# Designing an antibody against a STAS domain protein

The target is a STAS domain-containing protein from Thiohalophilus sp., possibly just one domain of it. The site is a largely polar surface of loops and strands, with a short stretch of helix.

Target sequence: MSVSSEQVNHGKECIIRIGDRLVYRLYREFRQAYTDCDPATELITVDLQNTRYIDSSALGMMLLLKKHARDNQRQIRMINVSDTILRAFEIVQLDTQFDISSSTTEKRQHAT

Starting antibody Fv: VH: EVQLVQSGAEVKKPGASVKVSCKASGYTFTDYRMHWVRQAPGQGLEWMGRINPEDGLTNYAQKFQGRVTMTRDTSISTAYMELSRLRSDDTAVYYCARSGLDYWGQGTLVTVSS VL: QSVLTQPPSVSEAPRQRVTISCSGSSSNIGKSAVHWYQQLPGKAPKLLIYYNNQRPAGVSDRFSGSKSGTSASLAISGLQSEDEADYYCAAVDAKTLYWVFGGGTKLTVL

Antibody residues carry H: for the heavy chain or L: for the light, and target residues have no prefix. Numbering is sequential along each chain. None of these antibodies has been made or assayed; all structures and binding effects are predictions. Each step is compared with the parent sequence, the best design so far.

1. What does L:Tyr51Asn do in CDR-L2, where the tyrosine rests against Gln7 and Asp38? Predicted affinity decreases, and the parent sequence stays. The variant cannot be placed reliably on the target, so the loss of the ring's packing is only a plausible explanation.

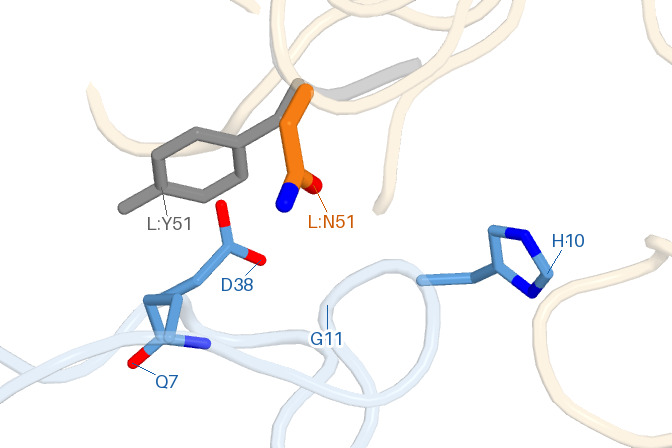
L:Tyr51Asn near Gln7, His10, Gly11 and Asp38, with the old side chain gray, the new one orange and target residues blue. The close-ups each come from a single predicted structure, whose polar contacts are dashed; the description keeps to bonds found in a majority of the models.

2. What if H:Ser99Phe accompanies L:Tyr51Asn? The serine, in CDR-H3, only grazes Lys12 and Glu42, while the tyrosine meets Gln7 and Asp38. The pair makes a far better predicted binder, and both mutations are carried forward. H:Phe99 nestles among Asn9, Lys12, Glu13, Glu42 and Leu43, while L:Asn51 merely brushes His10 and Gly11. The antibody shifts, and H:Asp31 trades a backbone hydrogen bond to Lys12 for a salt bridge with Arg77. Since L:Tyr51Asn alone is unfavorable, the phenylalanine probably drives the gain by covering the carbon-rich parts of these mostly polar residues.

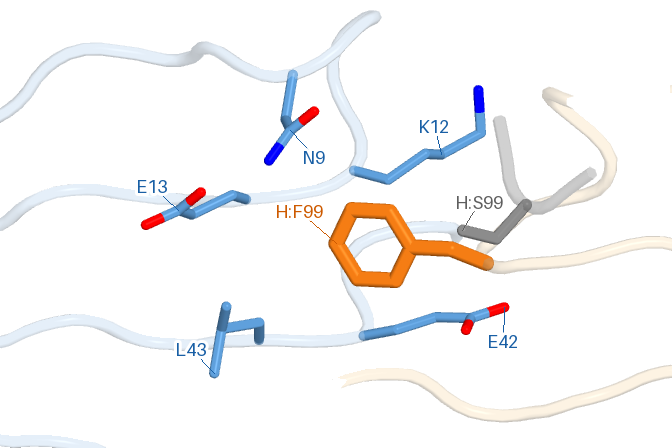
H:Ser99Phe among Asn9, Lys12, Glu13, Glu42 and Leu43.

3. How do the reversion L:Asn51Tyr and the nearby L:Pro56Leu fare together? Both old residues skim His10, and the asparagine also Gly11. Predicted affinity is about the same, and neither is kept. The tyrosine contacts Gln7, Gly11 and Asp38, and the leucine leans on His10, but these extra contacts bring no evident benefit.

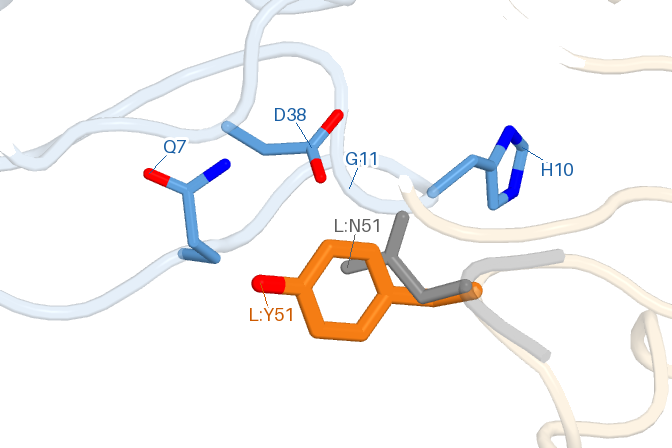
L:Asn51Tyr with Gln7, His10, Gly11 and Asp38.

4. What follows from H:Phe99Trp, which enlarges the ring lying against Asn9, Lys12, Glu13, Glu42 and Leu43? The modelled interface deteriorates sharply, so phenylalanine stays. No dependable pose emerges, though the double ring may be too bulky for this space.

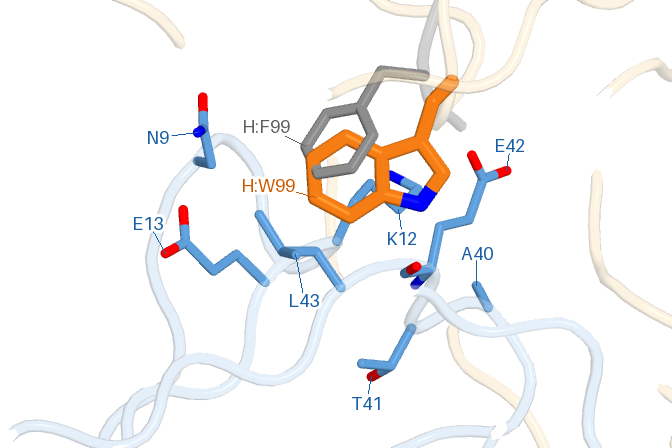
H:Phe99Trp laid onto the parent's pose, near Asn9, Lys12, Glu13, Glu42 and Leu43.

5. How does L:Val92Thr affect CDR-L3, where the valine sits against Pro39 and Ala40? The variant is a much poorer predicted binder and is dropped. Its placement is uncertain. Threonine keeps valine's shape but swaps a methyl for a hydroxyl, which probably suits this nonpolar patch badly.

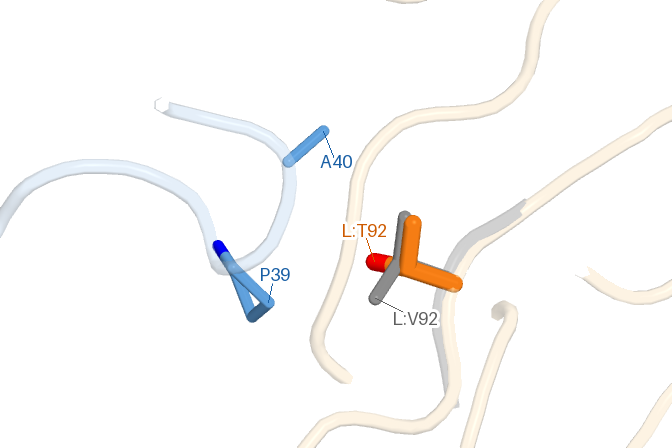
L:Val92Thr laid onto the parent's pose, beside Pro39 and Ala40.

6. What happens when H:Arg33Gly removes a CDR-H1 side chain? The arginine lies along Glu42, Gln73 and Arg74 and hydrogen-bonds to the Gln73 backbone. Predicted affinity decreases, leaving the parent sequence in place. Glycine scarcely reaches Glu42 and Gln75, and H:Arg50 loses its hydrogen bond to Gln73. Lost packing at H:33 is the likely cost.

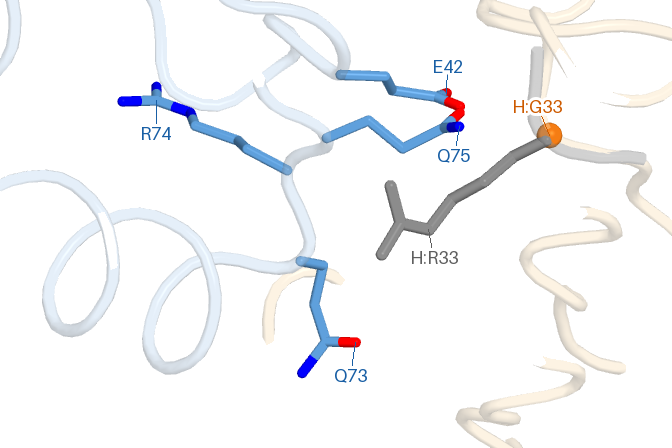
H:Arg33Gly with Glu42, Gln73, Arg74 and Gln75.

7. What about H:Arg50His in CDR-H2, where the arginine both presses against Gln73 and hydrogen-bonds to it? Predicted affinity decreases steeply, and arginine is retained. Histidine keeps the hydrogen bond but not the packing, and H:Arg33 comes away from Arg74. This suggests that the long side chain supplies something the hydrogen bond alone cannot.

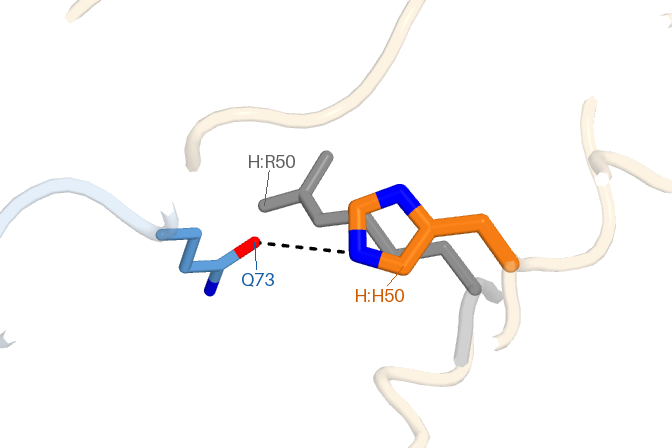
H:Arg50His beside Gln73.

8. How does H:Arg33Ile compare, given the arginine's contacts with Glu42, Gln73 and Arg74? The modelled interface improves greatly, and this becomes the parent sequence. Isoleucine fits against Glu42 and Gln75, and H:Asp31 adds a backbone hydrogen bond to Arg77, although H:Arg50 loses its bond to Gln73. A branched hydrophobic group may cover the stems of Glu42 and Gln75 well, while also removing a positive charge from beside Arg74.

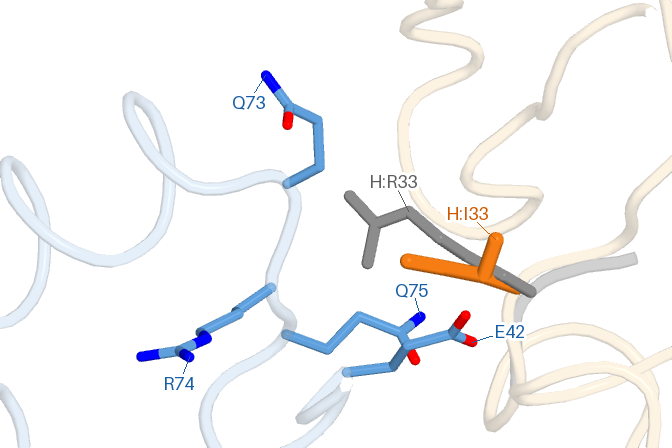
H:Arg33Ile with Glu42, Gln73, Arg74 and Gln75.

9. What is the effect of H:Tyr32Gly, whose original ring makes only glancing contact with Asn9 and Gln75? Predicted affinity hardly moves, so the tyrosine stays. The glycine backbone hydrogen-bonds to Gln75, and H:Glu54 gains a salt bridge with Arg77. However, H:Asp31 loses contacts with Arg77 and H:Phe99 leaves Asn9, so gains and losses may cancel.

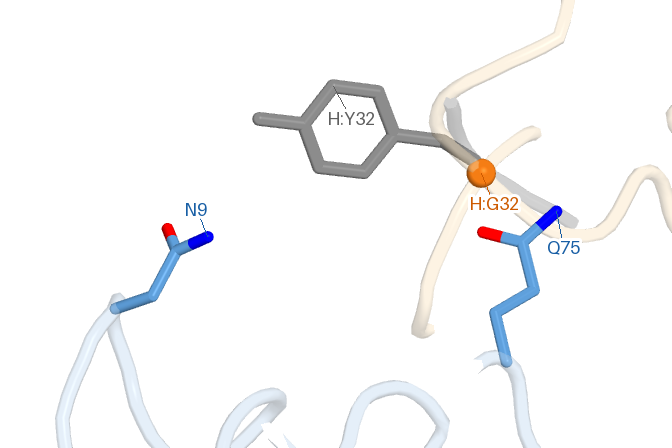
H:Tyr32Gly near Asn9 and Gln75.

10. What comes of H:Ile33Val, which takes one carbon from the side chain touching Glu42 and Gln75? The result is a far poorer predicted binder, and isoleucine remains. Valine still meets Glu42 but no longer rests on Gln75, and L:Trp99 loses its packing against Ala40. Shorter reach probably contributes, though the contacts do not fully explain so large a drop.

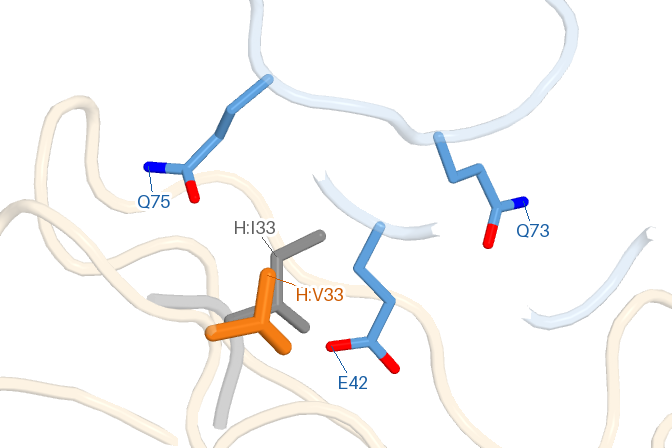
H:Ile33Val with Glu42, Gln73 and Gln75.

11. What does H:Arg98Lys do in CDR-H3, where the arginine just brushes Asn9? Predicted affinity increases, and the mutation joins the parent sequence. Lysine itself makes no lasting target contact. Nearby, the H:Gly100 backbone gains a hydrogen bond to Lys12, and H:Asp102 settles against His10 and hydrogen-bonds to it. The benefit seems indirect, perhaps through the way the loop sits.

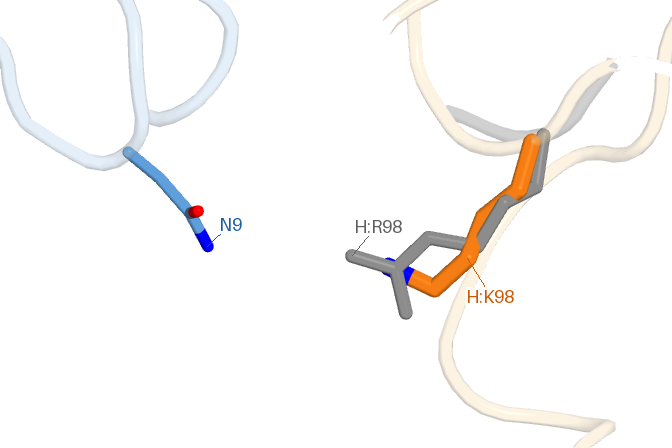
H:Arg98Lys near Asn9.

12. What if H:Ile33Ser puts a small polar group where isoleucine meets Glu42 and Gln75? The modelled interface deteriorates, and the mutation is discarded. Serine hydrogen-bonds to Glu42, which also gains a salt bridge with H:Arg50. These polar links apparently fail to replace the packing, perhaps because their partners must first shed water.

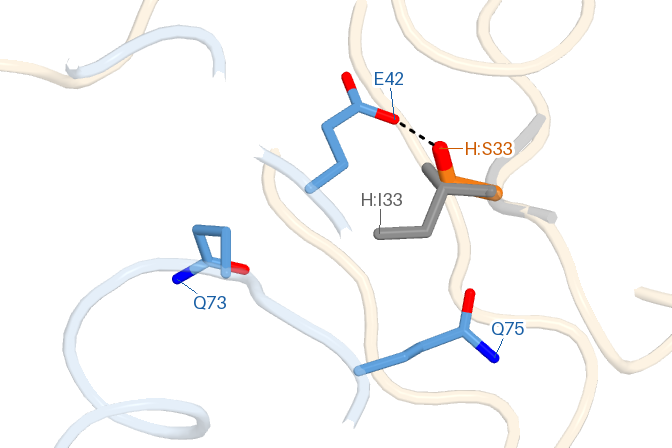
H:Ile33Ser with Glu42, Gln73 and Gln75.

13. How does CDR-H3 respond to H:Phe99Tyr with H:Tyr103Thr? The phenylalanine contacts Asn9, Lys12, Glu13, Glu42 and Leu43, while H:Tyr103 grazes His10. Predicted affinity decreases, and neither is adopted. H:Tyr99 hydrogen-bonds to Asn9 and the Lys12 backbone but gives up packing against Glu13 and Leu43. H:Thr103 has no persistent target contact, and L:Leu47 comes off His10. The added hydroxyl may displace the ring, but either mutation could be responsible.

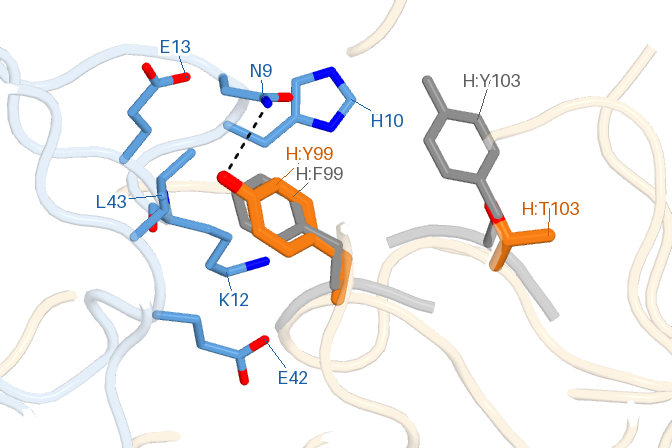
H:Phe99Tyr and H:Tyr103Thr with Asn9, His10, Lys12, Glu13, Glu42 and Leu43.

14. What does L:Lys31Arg bring to CDR-L1, where the lysine lightly touches Asp38 and Pro39? The modelled interface is essentially unchanged, and the parent sequence stands. Arginine makes the same faint contacts, as might be expected when a peripheral position keeps its charge.

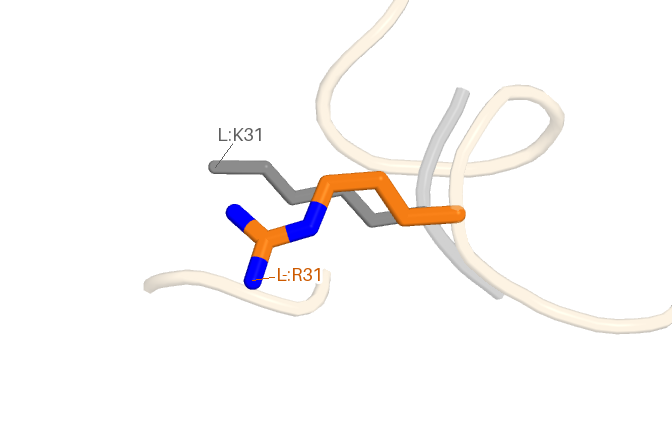
L:Lys31Arg, with no target residue close enough to be drawn.

15. What results from pairing H:Asp31Met with H:Leu57Ile? The aspartate lies against Arg77 in a salt bridge, and the CDR-H2 leucine skims Arg70. The variant is a comparable predicted binder and is not carried forward. Methionine keeps the packing against Arg77, while isoleucine makes no consistent contact. The salt bridge may be dispensable, though neither mutation is tried alone.

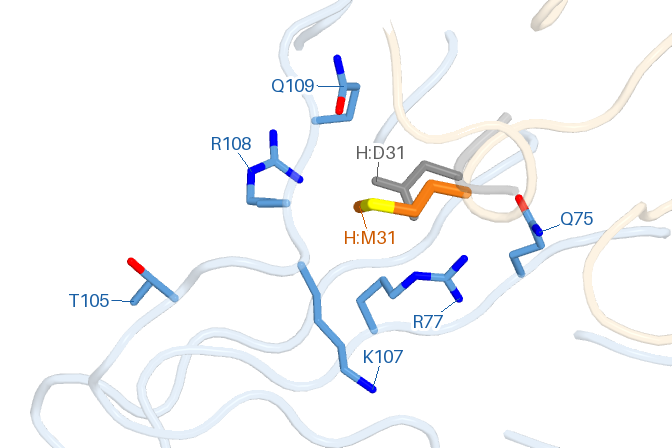
H:Asp31Met with Gln75, Arg77 and target tail residues including Lys107 and Arg108.

The best design overall carries H:Arg33Ile, H:Arg98Lys, H:Ser99Phe and L:Tyr51Asn. It is a far better predicted binder than the start, with a confidently modelled interface.

Final sequence: VH: EVQLVQSGAEVKKPGASVKVSCKASGYTFTDYIMHWVRQAPGQGLEWMGRINPEDGLTNYAQKFQGRVTMTRDTSISTAYMELSRLRSDDTAVYYCAKFGLDYWGQGTLVTVSS VL: QSVLTQPPSVSEAPRQRVTISCSGSSSNIGKSAVHWYQQLPGKAPKLLIYNNNQRPAGVSDRFSGSKSGTSASLAISGLQSEDEADYYCAAVDAKTLYWVFGGGTKLTVL

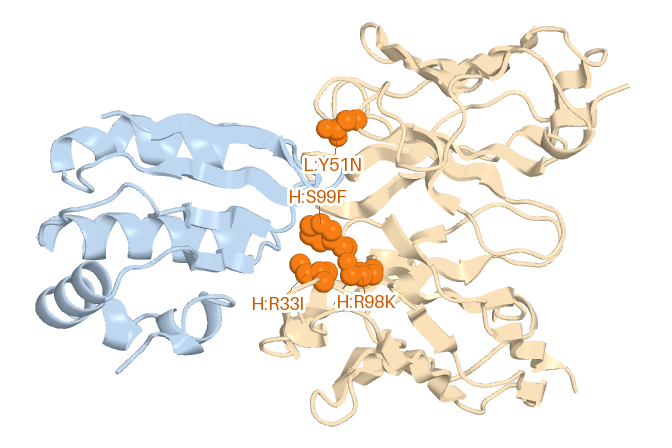
The final complex, with the target pale blue, the antibody pale orange and side chains that differ from the start as orange spheres.

The predictions favor closely fitted hydrophobic side chains, even on this polar site: phenylalanine at H:99 against Asn9, Lys12, Glu13, Glu42 and Leu43; isoleucine at H:33 spanning Glu42 and Gln75; and valine at L:92 over Pro39 and Ala40. They also favor a long arginine at H:50 against Gln73 and lysine at H:98, which seems to help CDR-H3 meet His10 and Lys12. Hydrogen bonds surround this packing, including H:His35 to Glu42 and H:Asn52 to Gln75. H:31, H:32 and L:31 appear more tolerant, as does L:51 once H:Phe99 is present.

The models argue against enlarging H:99 to tryptophan, shrinking the isoleucine at H:33, putting histidine at H:50 or introducing a hydroxyl at L:92. At the central positions, they favor keeping snug packing over trading it for extra hydrogen bonds.